The target is the archaeal small ribosomal subunit protein uS9.

Target sequence: MPSAEVLQETPRVVISVGKKKTAVARAIIKPGIGRVRINGYPLELWPIEMARIKMSEPLILAGELAKKVDIDVNVSGGGYMGQAVAVRIAMARGLVAFFQSQELKELYERYDPYMLKGDPRRTEHKKPGIKHARSKRQKAYR

Starting minibinder sequence: DHRIRQLLARIYYLIGILEERIAEMEEKVANGEGSEEMAEEAKNSAKTAAFVRDILKEYGDSEEVLLNAIEILQDAIEEAEELLAQ

The two are predicted to dock like this:
């Protein structure tokens, strides 16, 4: 009896970003079977153990939910631990958004307040490029 | 449909702005007027624009993905403008 939902099934996809200093991770999360790739390589093969463990934290905390998605992350910039933190943030944000789960969000926040917040400079969210009178800095206008 | 077209138009507009900011950062770095942080941000911004363009090829009909892309582009533009203003 597959008729009722056949025309409504657009696979849910979420994209997210995590940053740590100059490292930036961009994640795509879609329905799947638990495959996680970082820059095209499976996470479990990532060469530096400490980075691998850090990036795995959102997956471990998500438990069985992690097995329902595939995650592809591209990361660049910064050093290896900055990249690991950026990936961790991108995955945590993406998983919360994908499952729309307040419970998962609260679990991440209890585990580490920075898992969803990212770089401290980013905690001053949405600063406009020109938010008040000039402070003698020159702005690019193109 | 109408909403998707509006979101795509906004995304292409933001990509254009980001690419102009990238060119400005690259020019300052080439002239010795930029920092290493600015050079790194220009590279990251270029990868962000490429990421969004790739997303549009496959998921350009998903309103949720398009809204995510807009936020990502706006944040990248804001960071570039902050570095250019320093």
């Amino acid at each position: 009896m597959p008729s009722a939902e056949v025309l409504q099934e657009t696979p849910r996809v979420v994209i997210s970003v995590g940053k740590k200093k100059t490292a930036v991770a961009r994640a795509i999360i879609k329905p799947g079977i638990g495959r996680v790739r970082i820059n095209g390589y499976p996470l479990e093969l990532w060469p530096i153990e400490m980075a691998r463990i850090k990036m795995s934290e959102p997956l471990i905390l998500a438990g069985e939910l992690a097995k329902k998605v595939d995650i592809d992350v591209n990361v660049s910039g910064g050093g290896y631990m900055g990249q690991a933190v950026a990936v961790r943030i991108a995955m945590a944000r993406g998983l919360v958004a994908f499952f729309q789960s307040q419970e998962l969000k609260e679990l991440y926040e209890r585990y580490d307040p920075y898992m969803l917040k990212g770089d401290p400079r980013r905690t001053e969210h949405k600063k406009p490029g020109i938010k008040h009178a000039r402070s003698k800095r020159q702005k690019a206008y193109r | 449909d109408h909403r998707i077209r509006q979101l795509l138009a906004r995304i292409y507009y933001l990509i254009g702005i980001l690419e102009e900011r990238i060119a400005e950062m690259e020019e300052k770095v080439a002239n010795g007027e930029g920092s290493e942080e600015m050079a790194e941000e220009a590279k990251n911004s270029a990868k962000t624009a490429a990421f969004v363009r790739d997303i549009l090829k496959e998921y350009g009909d998903s309103e949720e993905v398009l809204l995510n892309a807009i936020e990502i582009l706006q944040d990248a533009i804001e960071e570039a403008e902050e570095l250019l203003a320093q």

Every structure and outcome described here comes from a model's prediction, not from an experiment.

N44Q in the binder: a large predicted improvement. Asn44, on helix 2, rests against the target's Val24 and forms hydrogen bonds with the backbone of Thr22 and, through its own backbone, with Arg26. Gln44 keeps all of this and, in a shifted pose, adds hydrogen bonds to the target's Arg26 and Ser76, including the serine's backbone. The extra methylene probably lets the amide reach partners that asparagine cannot. This mutant becomes the running best.

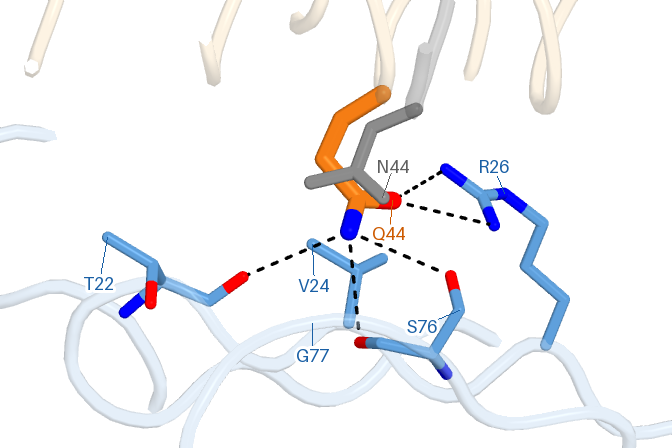
N44Q, with the old side chain in gray, the new one in orange, and target residues Thr22, Val24, Arg26, Ser76 and Gly77 in blue. These views use one predicted model apiece and draw its polar contacts as dashes; a bond that most other predictions lack is treated as absent in the text.

When T48E is introduced, the complex is predicted to be far weaker. Thr48, one turn along helix 2, hydrogen-bonds to the target's Arg26. Glutamate might seem a natural partner for arginine, but the model cannot place this mutant reliably. The longer, charged side chain may not fit where a compact hydroxyl does, and Thr48 stays.

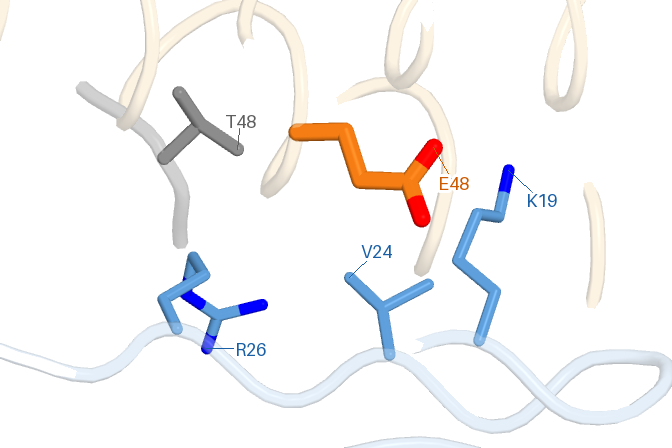
T48E, shown with Lys19, Val24 and Arg26 of the target.

The A69E mutant, compared with the running best, has far worse predicted binding. Ala69, on helix 3, only grazes the target's Ile15, and with glutamate there no dependable binding mode emerges. A plausible cause is that a larger, charged group is forced into a tight, nonpolar space. Alanine is retained.

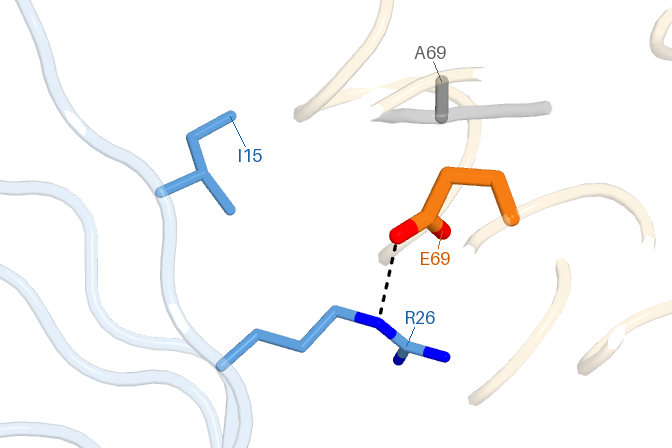
A69E, shown with the target's Ile15 and Arg26.

If the binder acquires V65Q and E82W, the complex is expected to be much less stable. On helix 3, Gln65 keeps valine's contact with the target's Val13 and adds hydrogen bonds to the backbone of Val13 and Ile15. Trp82, however, gives up glutamate's salt bridges to the target's Arg121 and Lys126 and finds no lasting partner. The binder's Asn68 also loses its hydrogen bond to Ile15, and its Glu79 the salt bridge to the target's Lys19. Either substitution could be responsible, and neither is kept.

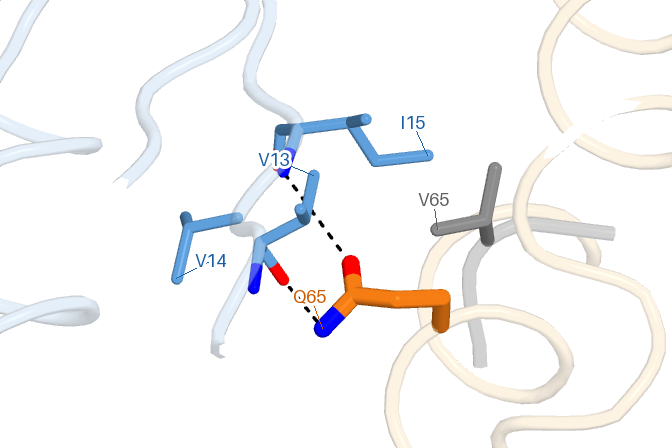
V65Q beside target residues Val13, Val14 and Ile15.

With V52I and N68L, the binder is predicted to hold the target more tightly. On helix 2, Ile52 just reaches the target's Ile15, where valine has no consistent contact. On helix 3, Leu68 gives up asparagine's hydrogen bond to the Ile15 backbone but lies against Val14 as well as Ile15. Fuller coverage of this hydrophobic strand may explain the gain, though the credit cannot be divided. Both substitutions enter the running best.

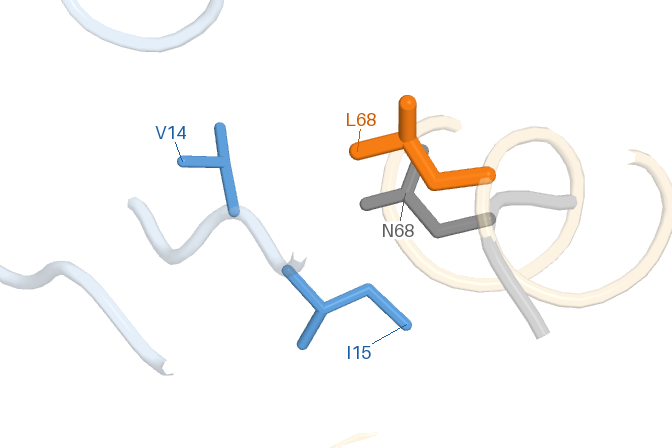
N68L beside the target's Val14 and Ile15.

A69W in the binder: a large predicted impairment. Alanine's light touch on the target's Ile15 gives way to a complex that cannot be modelled with confidence. Since glutamate and tryptophan both fail here despite their different chemistry, size is the likely problem. The running best keeps Ala69.

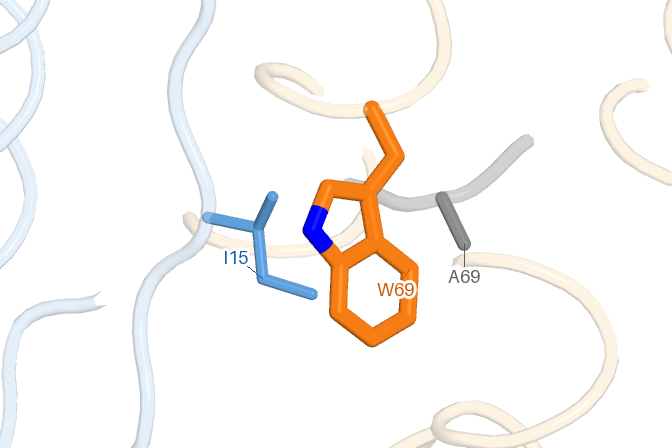
A69W, shown with Ile15 of the target.

When E79Y is introduced, the modelled complex is about as tight as before. Glu79, on helix 3, forms salt bridges with the target's Lys19 and Arg122, whereas tyrosine makes no persistent contact. A bridge from the binder's Glu37 to the target's Arg121 also disappears. Such ion pairs may contribute little overall, since water competes for charged groups. The substitution is not carried forward.

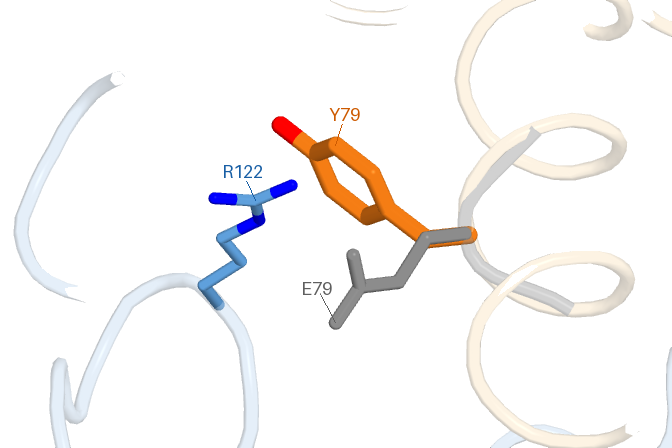
E79Y with the target's Arg122, the old binder superimposed on the new pose.

Set against the running best, the E64W mutant is judged roughly equivalent in predicted binding. Glu64, early in helix 3, pairs with the target's Arg12. Tryptophan trades that salt bridge for glancing contacts with the target's Val13, Val14, Ala97 and Gln100, and the binder's Glu37 bridge is again lost. The ring seems to bury too little surface for a net gain, so Glu64 remains.

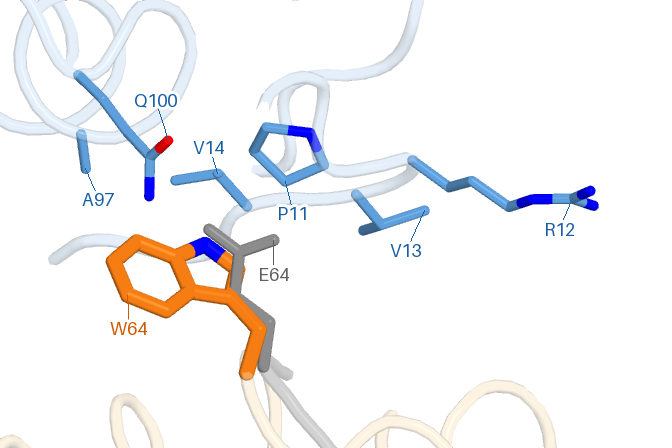
E64W among target residues Pro11, Arg12, Val13, Val14, Ala97 and Gln100.

Assuming the binder acquires Q44M, the complex is predicted to be far less stable. Methionine touches the target's Lys19, Thr22 and Val24, but glutamine's hydrogen bonds to Thr22, Arg26 and Ser76 vanish. The pose moves, and the binder's Thr48 and Glu37 lose their links to Arg26 and Arg121, respectively. Together with the asparagine result, this suggests that the site needs both reach and a polar tip. Gln44 stays.

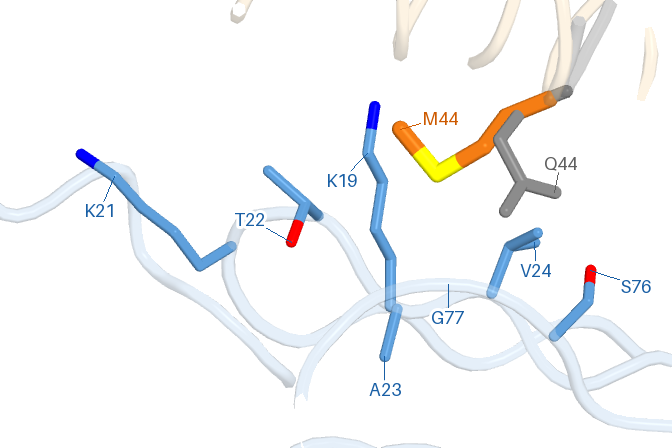
Q44M with nearby target residues, including Lys19, Thr22, Val24 and Ser76.

With F51H, the binder appears in the model to bind much less tightly. Phe51, on helix 2, lies across the target's Ile15, Arg26 and Ile28, while the histidine mutant has no trustworthy placement. A smaller, more polar ring is probably a poor cover for the isoleucines and the arginine's aliphatic stem. Phenylalanine is kept.

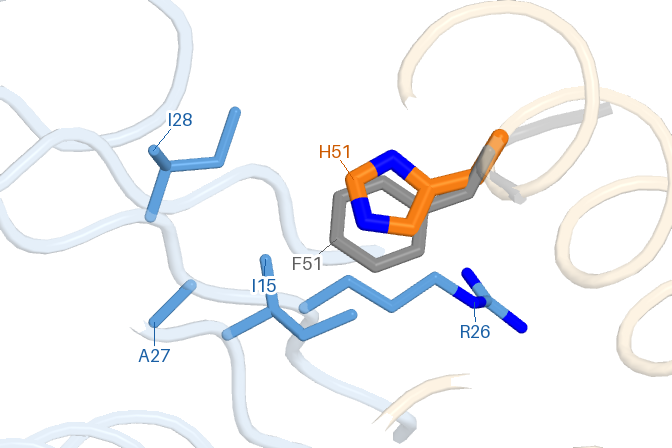
F51H overlaid on the earlier design's pose, with the target's Ile15, Arg26, Ala27 and Ile28.

E41I in the binder: a predicted wash. In this comparison, neither glutamate nor isoleucine at this helix 2 position stays in touch with the target. Added hydrophobicity generally helps only when there is a surface to bury it against. The running best is unchanged.

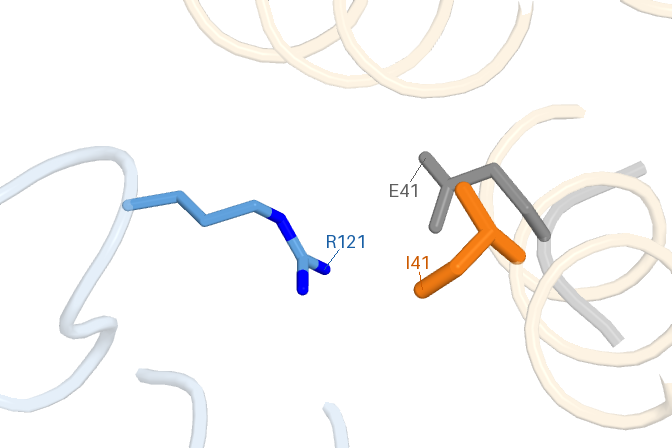
E41I, shown with Arg121 of the target.

When L68Q is introduced, computed binding is essentially no different. Gln68 preserves leucine's contacts with the target's Val14 and Ile15 and restores a hydrogen bond to the Ile15 backbone, while the binder's Glu37 bridge drops out. Spanning these strand residues may matter more than being strictly nonpolar. With no gain on offer, Leu68 stays.

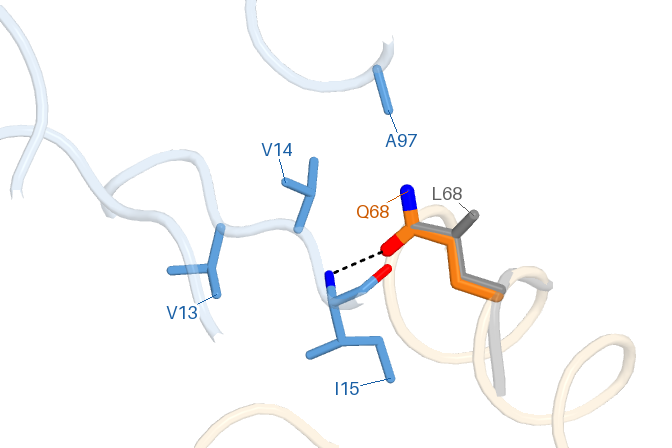
L68Q beside target residues Val13, Val14, Ile15 and Ala97.

The mutant carrying K47I and I72N is judged far worse than the running best in predicted binding. On helix 2, Lys47 hydrogen-bonds to the target's Ser76, whereas isoleucine leans on Arg26 instead. On helix 3, Ile72 covers the target's Ile15, Ser16 and Val17, but asparagine only skims Ile15 and Val17. The binder's Glu37 bridge goes too. Lost hydrophobic packing at position 72 is a reasonable suspect, although K47I may share the blame. Both are discarded.

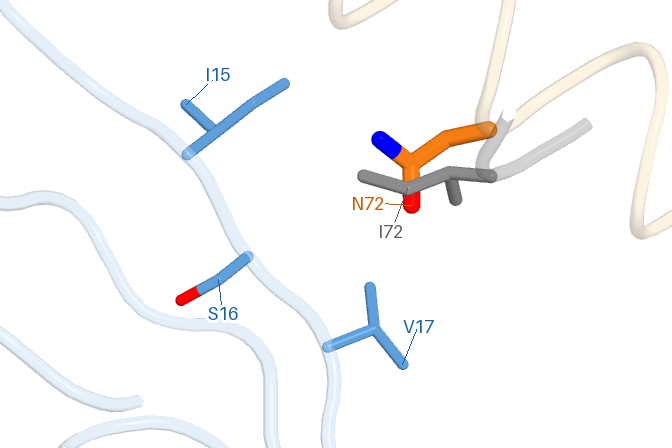
I72N beside the target's Ile15, Ser16 and Val17.

Should the binder acquire I55L and E78D, the complex is expected to be much less stable. On helix 2, Leu55 meets the target's Ile15 and Ile28, as isoleucine does. On helix 3, Asp78 loses glutamate's faint contact with the target's Arg122. These local differences look small, but the binder repositions: its Gln44 loses the hydrogen bond to Thr22, its Ile72 leaves Ser16, and its Glu37 parts from Arg121. Different branching at position 55 could cause the movement, but the substitutions are not tested separately. Neither is adopted.

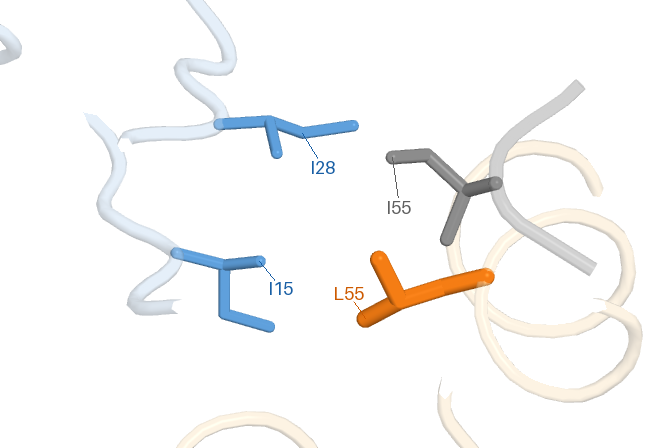
I55L with Ile15 and Ile28 of the target.

With E79D, the binder is predicted to grip the target more tightly. The shorter aspartate keeps the salt bridge to the target's Lys19 but no longer engages Arg122, and the binder's Glu37 bridge is lost as well. The contacts do not explain the gain. That Glu37 bridge disappears in better, equivalent and worse mutants alike, so it is a poor guide to outcome. Asp79 joins the running best.

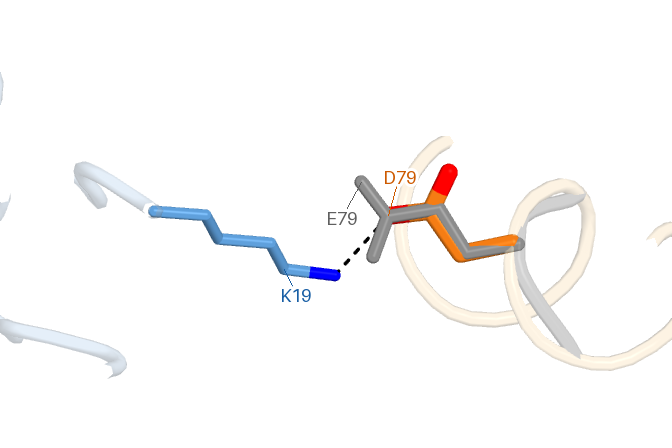
E79D with the target's Lys19, the old binder superimposed on the new pose.

L68V in the binder: a predicted impairment. Valine still touches the target's Ile15 but no longer reaches Val14. As the pose shifts, the binder's Asp79 gains a salt bridge to Arg122 and its Glu82 meets the target's His125, while its Ile72 leaves Ser16 and its Glu41 loses a bridge to Lys19 that is present in the running best. Because leucine and glutamine both do better, valine is probably too short. Leu68 is retained.

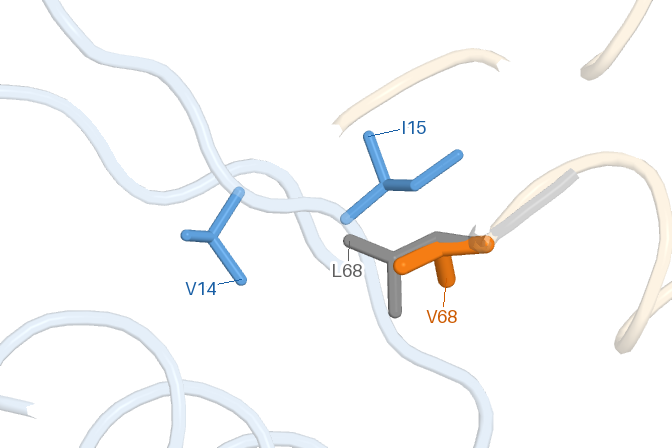
L68V beside Val14 and Ile15 of the target.

When I55V is introduced, the predicted strength of the complex hardly changes. Valine holds on to the target's Ile15 but not Ile28, the pose moves, and the binder's Glu41 loses its bridge to Lys19. Valine shares isoleucine's branching at the beta carbon, which may matter more here than reaching Ile28. The running best keeps Ile55.

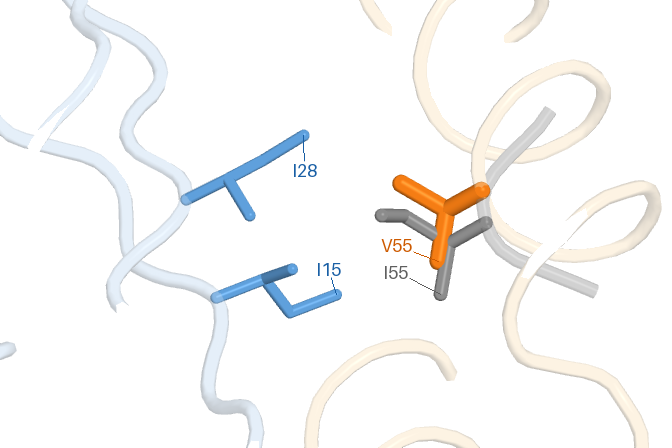
I55V, shown with the target's Ile15 and Ile28.

The mutant combining E40Q and I55K, weighed against the running best, has far worse computed binding. On helix 2, Glu40 sits against the target's Thr22, and Ile55 against Ile15 and Ile28. With both replaced, the model finds no convincing arrangement. A lysine charge among the isoleucines is the likelier cause, though an effect of E40Q cannot be excluded. Neither is carried forward.

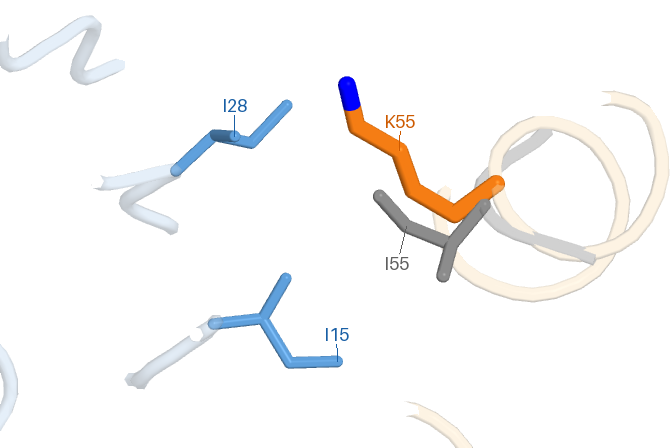
I55K overlaid on the earlier design's pose, with target residues Ile15 and Ile28.

The best design overall carries N44Q, V52I, N68L and E79D. Its interface is modelled with confidence, and its predicted binding is far better than that of the starting design.

Final sequence: DHRIRQLLARIYYLIGILEERIAEMEEKVANGEGSEEMAEEAKQSAKTAAFIRDILKEYGDSEEVLLLAIEILQDAIEDAEELLAQ

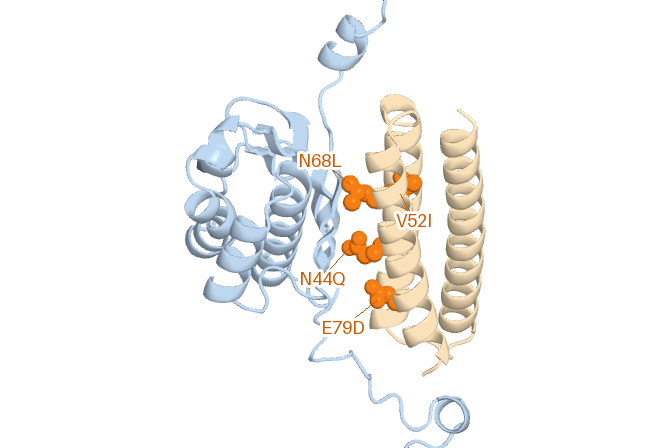
The whole final complex, with the target in pale blue, the binder in pale orange, and the side chains that differ from the start as orange spheres.

For this target, the predictions favor a binder that combines a polar anchor with a hydrophobic face. The anchor is the binder's Gln44, whose amide is well placed among the target's Thr22, Arg26 and Ser76, supported by the small hydroxyl side chain of Thr48. The face covers the target's strand from Val14 to Val17, along with Ile28. On the binder, it does best with phenylalanine at 51, a beta-branched nonpolar residue at 55, a side chain with the reach of leucine or glutamine at 68, and probably isoleucine at 72. The binder's Tyr59 and Val65 extend this face to the target's Val13. At binder position 79, which faces the target's Lys19, aspartate is preferred to glutamate or tyrosine.

The predictions argue against enlarging the binder's Ala69, putting glutamate at 48, removing the amide at 44 or shortening position 68 to valine. They also disfavor histidine at 51 and, on the less certain evidence of paired substitutions, lysine at 55 and asparagine at 72. Hydrophobic replacements at binder positions 41, 64 and 79 bring no predicted benefit.